Mutating a minibinder against a MerR-type HTH protein

The binder covers a largely helical surface on an HTH merR-type domain-containing protein from Bacilli. This surface runs from an aromatic patch ringed by charged residues, across a short loop, to a helix rich in glutamine and glutamate. The binder has 94 residues and meets it with two helices and the acidic loop between them. However plausible they look, the structures and binding effects described here are all computed, not measured.

Target sequence: MTYKIHEFSKITGLTPYTLRFYEKEGLLTVKRDQNNIRMYDDRNKEWIDFFLHLKKTGMTIEDLKQYLNWWHEGDSTNRDRLELLKKQKQSALNELEQLQQAINVLDHKIAVYKKRVQES

Starting binder: GDDDDVEALREREEELLLKLLLLRELRRAIYRTADSIMEQMNEAHPDDDDDDGEEPKIAFATRSAAYKRADQIHAEMNEVQPLYDAVRAALAAQ

Structure prediction before any mutation:
Amino acid sequence: MTYKIHEFSKITGLTPYTLRFYEKEGLLTVKRDQNNIRMYDDRNKEWIDFFLHLKKTGMTIEDLKQYLNWWHEGDSTNRDRLELLKKQKQSALNELEQLQQAINVLDHKIAVYKKRVQES
Amino acid sequence: GDDDDVEALREREEELLLKLLLLRELRRAIYRTADSIMEQMNEAHPDDDDDDGEEPKIAFATRSAAYKRADQIHAEMNEVQPLYDAVRAALAAQ
């Protein structure tokens, strides 16, 4: 199934400006018809859904561009894509641990202020 | 003294933790600001979003530069991370 830019904008929830920006930035690959009009397809939808999730994990823009290139090359790049996803998973786990340490610091400060309130 | 050394490590740990958290929030703010500007332009000029519309070159260049800056901040976080890990390991050995 193919879509023009306004139809695809509704399907993805992305504005036409954002869709054109992603294409120009190398974050989305879009085919054109014989009149040079953009033709988005279901594979573009699949990529956008996945890309937005990866971006939320904090993956760099350069890594997202590399992943898109590998994704278009097909199964010959499955190992490369796997290794990048593993690296990104470790980065997300590091961020989770850092947030837990911030909570631990907060717990300590709360205990100090509870004691101050009880002694006043 | 040994108590002074542990206190210095704790202060270093908190400094590095805060730096990592602030860099992460800075990346998020950069994305949010750059993306929000493009959304505001689309709402103000909906006719400009047709397929043959000219992209706003200044706004696209600004958004692209923000994306590059966010990647640079990520690289700085990667430089800070092992410093943080080393201080945590030193404290765990106490």

Each mutant is built on and compared with the baseline, the best design up to that point.

The first mutant combines M38L and P46I. M38, on the binder's first helix, rests against target Y17, while P46 in the loop has no steady partner. Computed binding goes up, and both mutations enter the baseline. L38 touches target F21 as well as Y17, and I46 reaches target P16. The added nonpolar contact probably helps, though the share of each mutation is unknown.

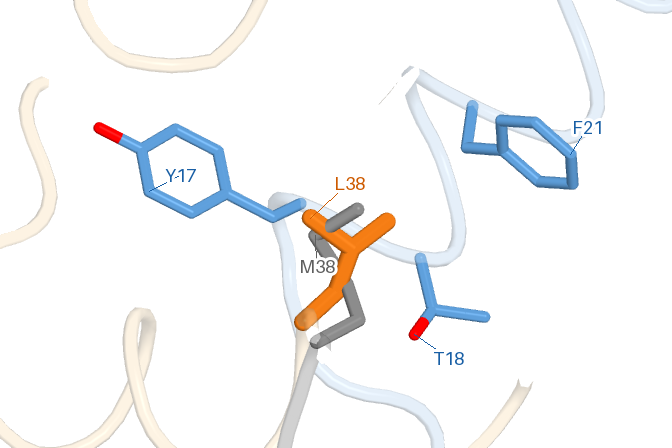
M38L beside target Y17, T18 and F21, with the old side chain in gray, the new one in orange and target residues in blue. Throughout, dashed lines are the polar contacts of just the one model drawn; the text goes by what most predictions agree on, which may be fewer bonds.

E14W changes a first-helix residue that only grazes target V105, and S64N changes a second-helix serine that hydrogen-bonds to target E25. Predicted affinity is far lower, and the baseline stays. No reliable bound structure emerges, so contacts cannot show which of the larger side chains is responsible.

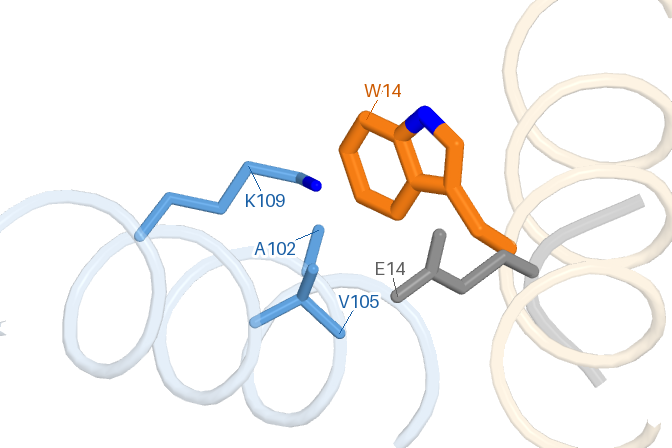
E14W near target A102, V105 and K109.

H74K and Y81's introduction through Q81Y both alter the second helix, where H74 lies against target T60 and Q81 hydrogen-bonds to target Q98. The predicted effect is positive, and both are kept. K74 still touches T60 and adds a hydrogen bond to target S91 and a salt bridge to target E95. Y81 lies against target N94 and hydrogen-bonds to it. A long, positive side chain seems well suited to reaching the acidic helix, although the tyrosine may also contribute.

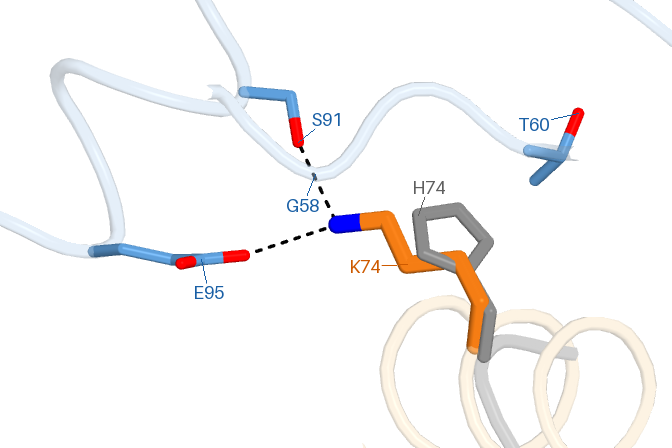
H74K with target G58, T60, S91 and E95.

Next, D48S replaces a loop residue touching target K4, and K74N replaces the lysine that spans target T60, S91 and E95. Computed binding goes down sharply. S48 has no steady contact, and N74 retains only T60. Asparagine is probably too short to span the gap and has no charge to offer E95, but the loop mutation may share the cost.

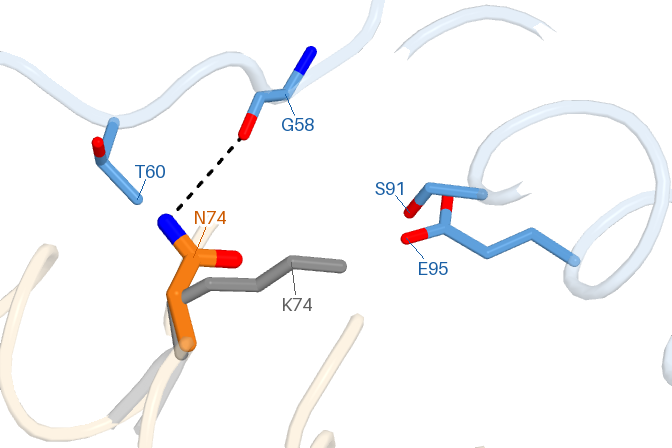
K74N with target G58, T60, S91 and E95.

E55Q is paired with D71Y on the second helix. E55 forms a salt bridge with target K24. D71 sits against target T60 and I61 and hydrogen-bonds to the backbone of I61 and E62, close to the negative charge of E62. The predicted effect is strongly negative, and the binder cannot be placed with confidence. A tyrosine may not fit where a small carboxylate meets the backbone, though removing the charge at 55 could matter too.

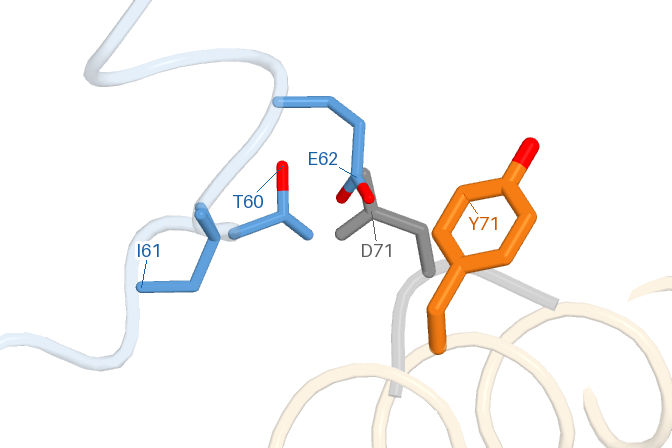
D71Y beside target T60, I61 and E62.

F60D and Y81Q replace two aromatic residues of the second helix: F60 lies among target R20, F21 and K24, and Y81 against target N94. Predicted affinity is lower. D60 hydrogen-bonds to target Y17 and pairs with K24, while Q81 touches N94 and hydrogen-bonds to target Q98. These polar contacts apparently fail to make up for the surface the rings cover.

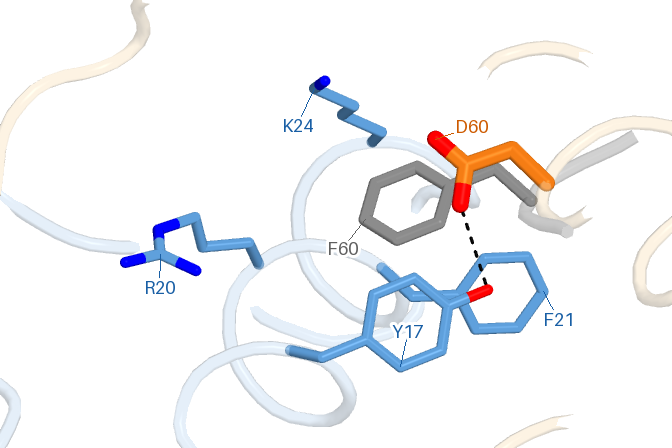
F60D among target Y17, R20, F21 and K24.

Another mutant carries D71Q, at the aspartate bonded to the backbone of target I61 and E62, and Y81H, opposite target N94. Computed binding goes down a long way, leaving no dependable model of the complex. The backbone site may need the short reach or the charge of aspartate, but the histidine's effect is not separated out.

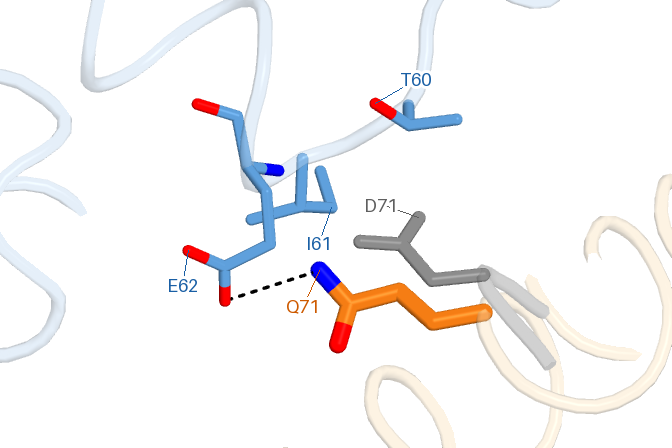
D71Q beside target T60, I61 and E62.

R27M and R88V exchange an arginine on each helix for a nonpolar residue. R27 hydrogen-bonds to the backbone of target G58, and R88 forms a salt bridge with target E97 and touches target Q101. Predicted affinity is much lower. Neither replacement holds a steady contact, which suggests that at least one of these polar sites needs a long hydrogen-bond donor.

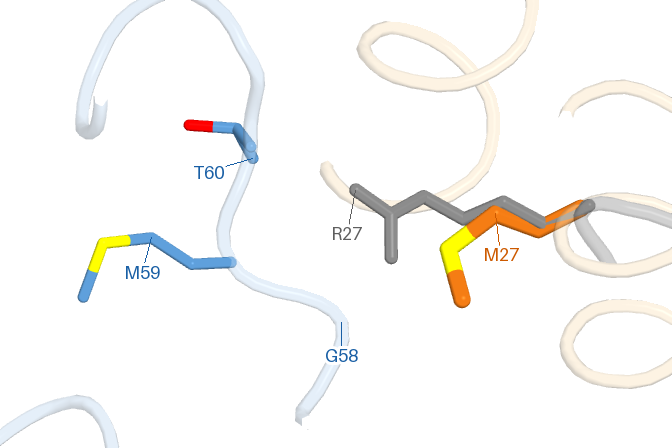
R27M near target G58, M59 and T60.

Y81Q is tried again, now with R63L. R63, on the second helix, hydrogen-bonds to target T18 and leans on target F21, while Y81 bonds to target N94. Computed binding is essentially unchanged, and the baseline stays. L63 keeps the F21 contact, and Q81 again bonds to target Q98. Unless the two effects cancel, neither the T18 bond nor the tyrosine is essential, which points to F60D as the likelier cause of the earlier loss.

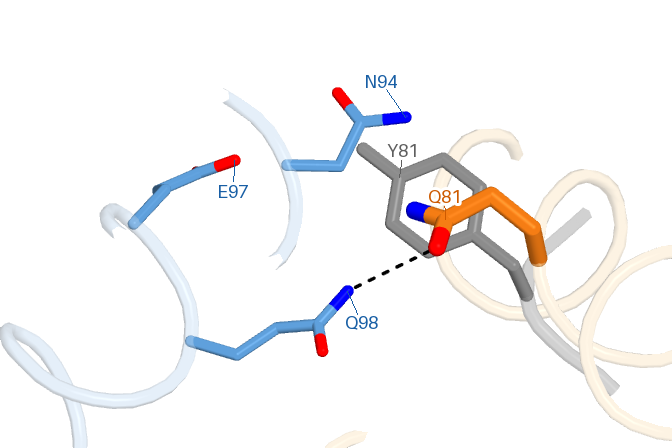
Y81Q with target N94, E97 and Q98.

R24F changes a first-helix arginine paired with target E95, and Y67I changes a second-helix tyrosine nestled among target F21, L27, K55 and I61. The predicted effect is large and negative. With no trustworthy bound structure, the cause is uncertain: isoleucine may underfill the tyrosine's site, and phenylalanine cannot form the salt bridge.

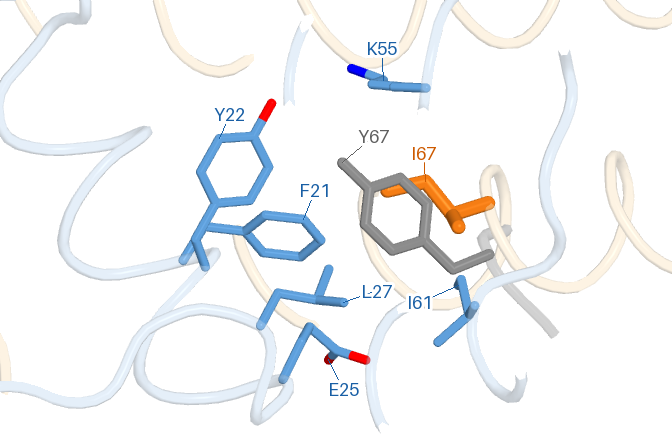
Y67I among target F21, L27, K55 and I61.

On the first helix, L20Y comes with the reversion L38M. L20 touches target Q98, and L38 touches target Y17 and F21. Computed binding goes down steeply. Y20 adds contact with target E95, but M38 only brushes Y17. This fits a preference for leucine at the aromatic patch, although the bulk of Y20 may also cost something.

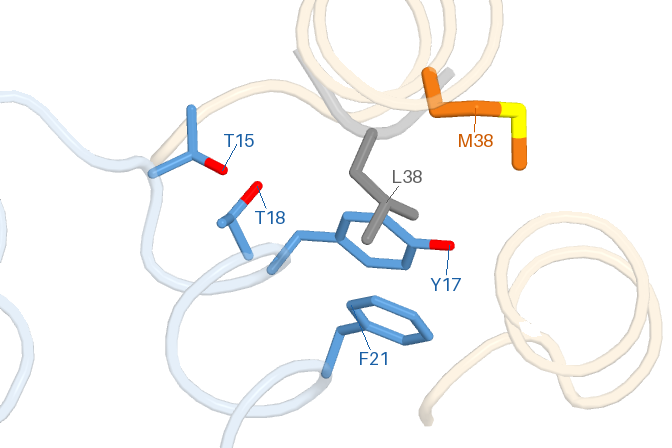
L38M beside target T15, Y17, T18 and F21.

E39L and M77N alter a first-helix residue resting on target T15 and a second-helix residue that scarcely reaches target E95. Predicted affinity is far lower. Neither new residue has a steady partner, and binder L38 loses target F21. The modest original contacts do not readily explain so large a drop.

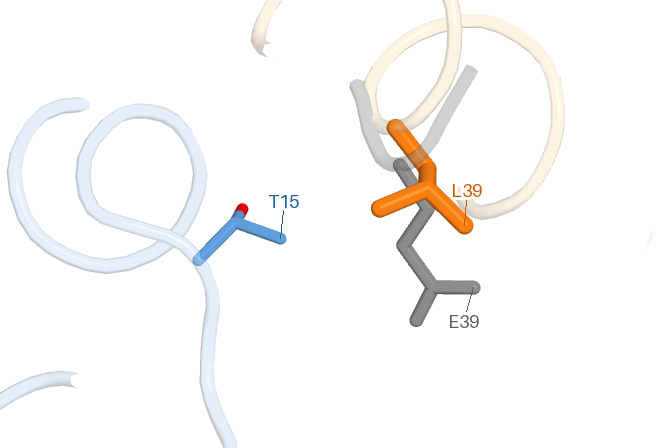
E39L near target T15.

Y67W is combined with K74E. Y67 sits among target F21, L27, K55 and I61, and K74 bonds to target S91 and E95. The predicted effect is heavily negative, and no convincing complex is obtained. Glutamate would plausibly be repelled by E95, and tryptophan may be too large for the tyrosine's site.

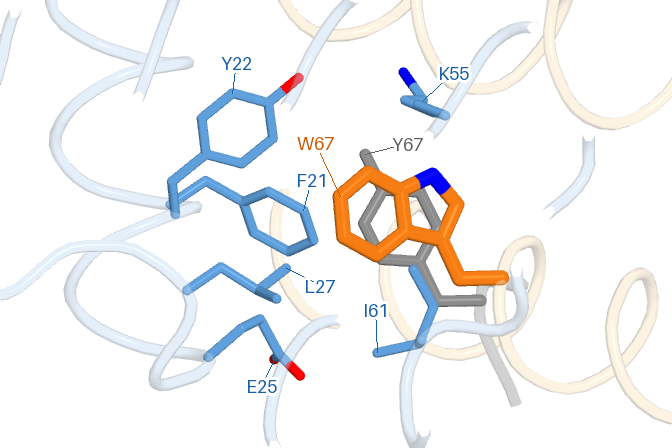
Y67W among target F21, L27, K55 and I61.

L38V and I46H change the leucine on target Y17 and F21 and the loop isoleucine, which in this baseline touches target H6, P16 and Y17. Computed binding goes down. V38 reaches Y17 but not F21, and H46 makes no lasting contact. Reduced nonpolar coverage of the patch is the likely reason.

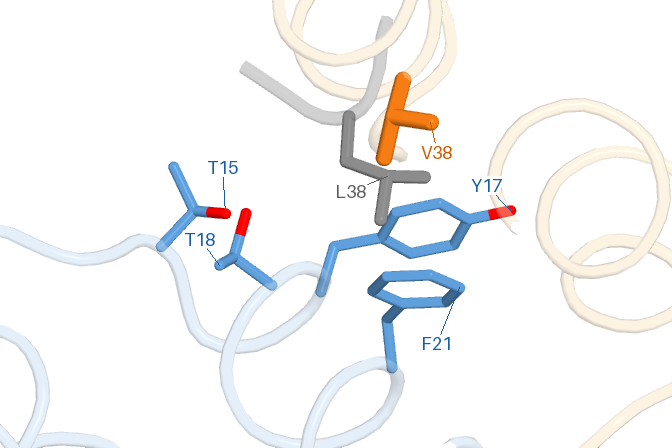
L38V beside target T15, Y17, T18 and F21.

D50Q replaces a loop aspartate paired with target R38, and Y81L replaces the tyrosine bonded to target N94. Predicted affinity is about the same, so neither is adopted. Q50 has no steady partner, and L81 touches N94 without a hydrogen bond. Both polar interactions appear dispensable, perhaps because water competes for them.

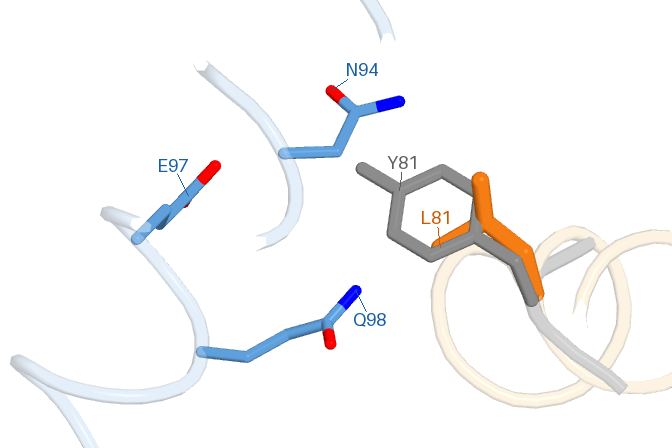
Y81L with target N94, E97 and Q98.

P56N and R63I lie on the second helix, where P56 touches target Y17 and R63 contacts target T18 and F21. Predicted affinity is higher, and both join the baseline. N56 keeps the Y17 contact and adds a hydrogen bond, while I63 rests on F21. Nearby, binder L38 gains T18 and binder N42 bonds to the backbone of Y17, though binder D35 loses its salt bridge to target K55. The pair may let both helices settle more closely around the aromatic patch.

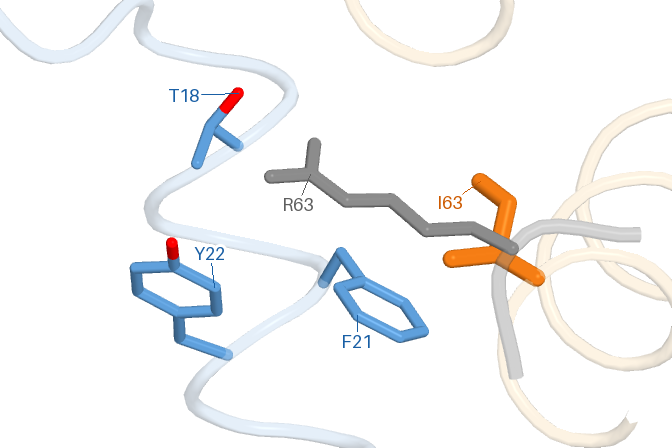
R63I beside target T18, F21 and Y22.

L38P and D71N change the leucine covering target Y17, T18 and F21 and the aspartate bonded to the backbone of target I61 and E62. Computed binding goes down greatly, and the baseline stands. P38 loses F21, and N71 merely grazes target T60, without the backbone bonds. Proline probably strains the first helix, and a neutral amide is likely a poorer partner for backbone NH groups than a carboxylate.

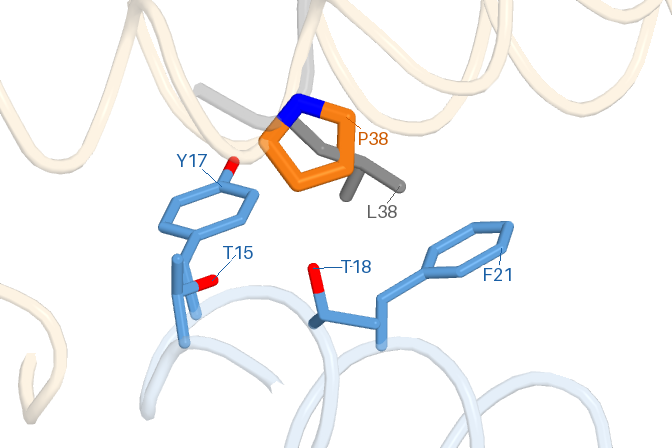
L38P beside target T15, Y17, T18 and F21.

The best design carries M38L, P46I, P56N, R63I, H74K and Q81Y. Its predicted affinity is far higher than that of the start, and its interface is modelled with confidence.

Final binder: GDDDDVEALREREEELLLKLLLLRELRRAIYRTADSILEQMNEAHIDDDDDDGEENKIAFATISAAYKRADQIKAEMNEVYPLYDAVRAALAAQ

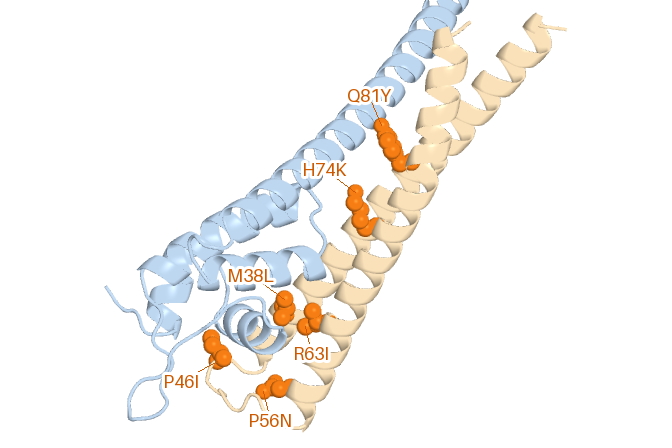
The final complex, with the target in pale blue, the binder in pale orange and the side chains that differ from the start as orange spheres.

The predictions favor nonpolar coverage of target Y17 and F21, with leucine at binder position 38, phenylalanine at 60 and isoleucine at 63, edged by hydrogen bonds from N42 and N56. They favor tyrosine at 67, between target F21, L27 and I61, and aspartate at 71 against the backbone of target I61 and E62, despite the like charge nearby. Long, positive side chains suit the rest of the site: binder R24 and K74 pair with target E95, R88 pairs with target E97, and R27 reaches the backbone of target G58. Binder positions 50 and 81 look tolerant, and I46 has no steady contact in the final complex.

Because the mutations come in pairs, these preferences remain inferences. The predictions argue against replacing binder D71, resizing Y67, removing or reversing the positive charges facing the acidic helix, placing an acid at 60, or exchanging L38 for methionine, valine or proline.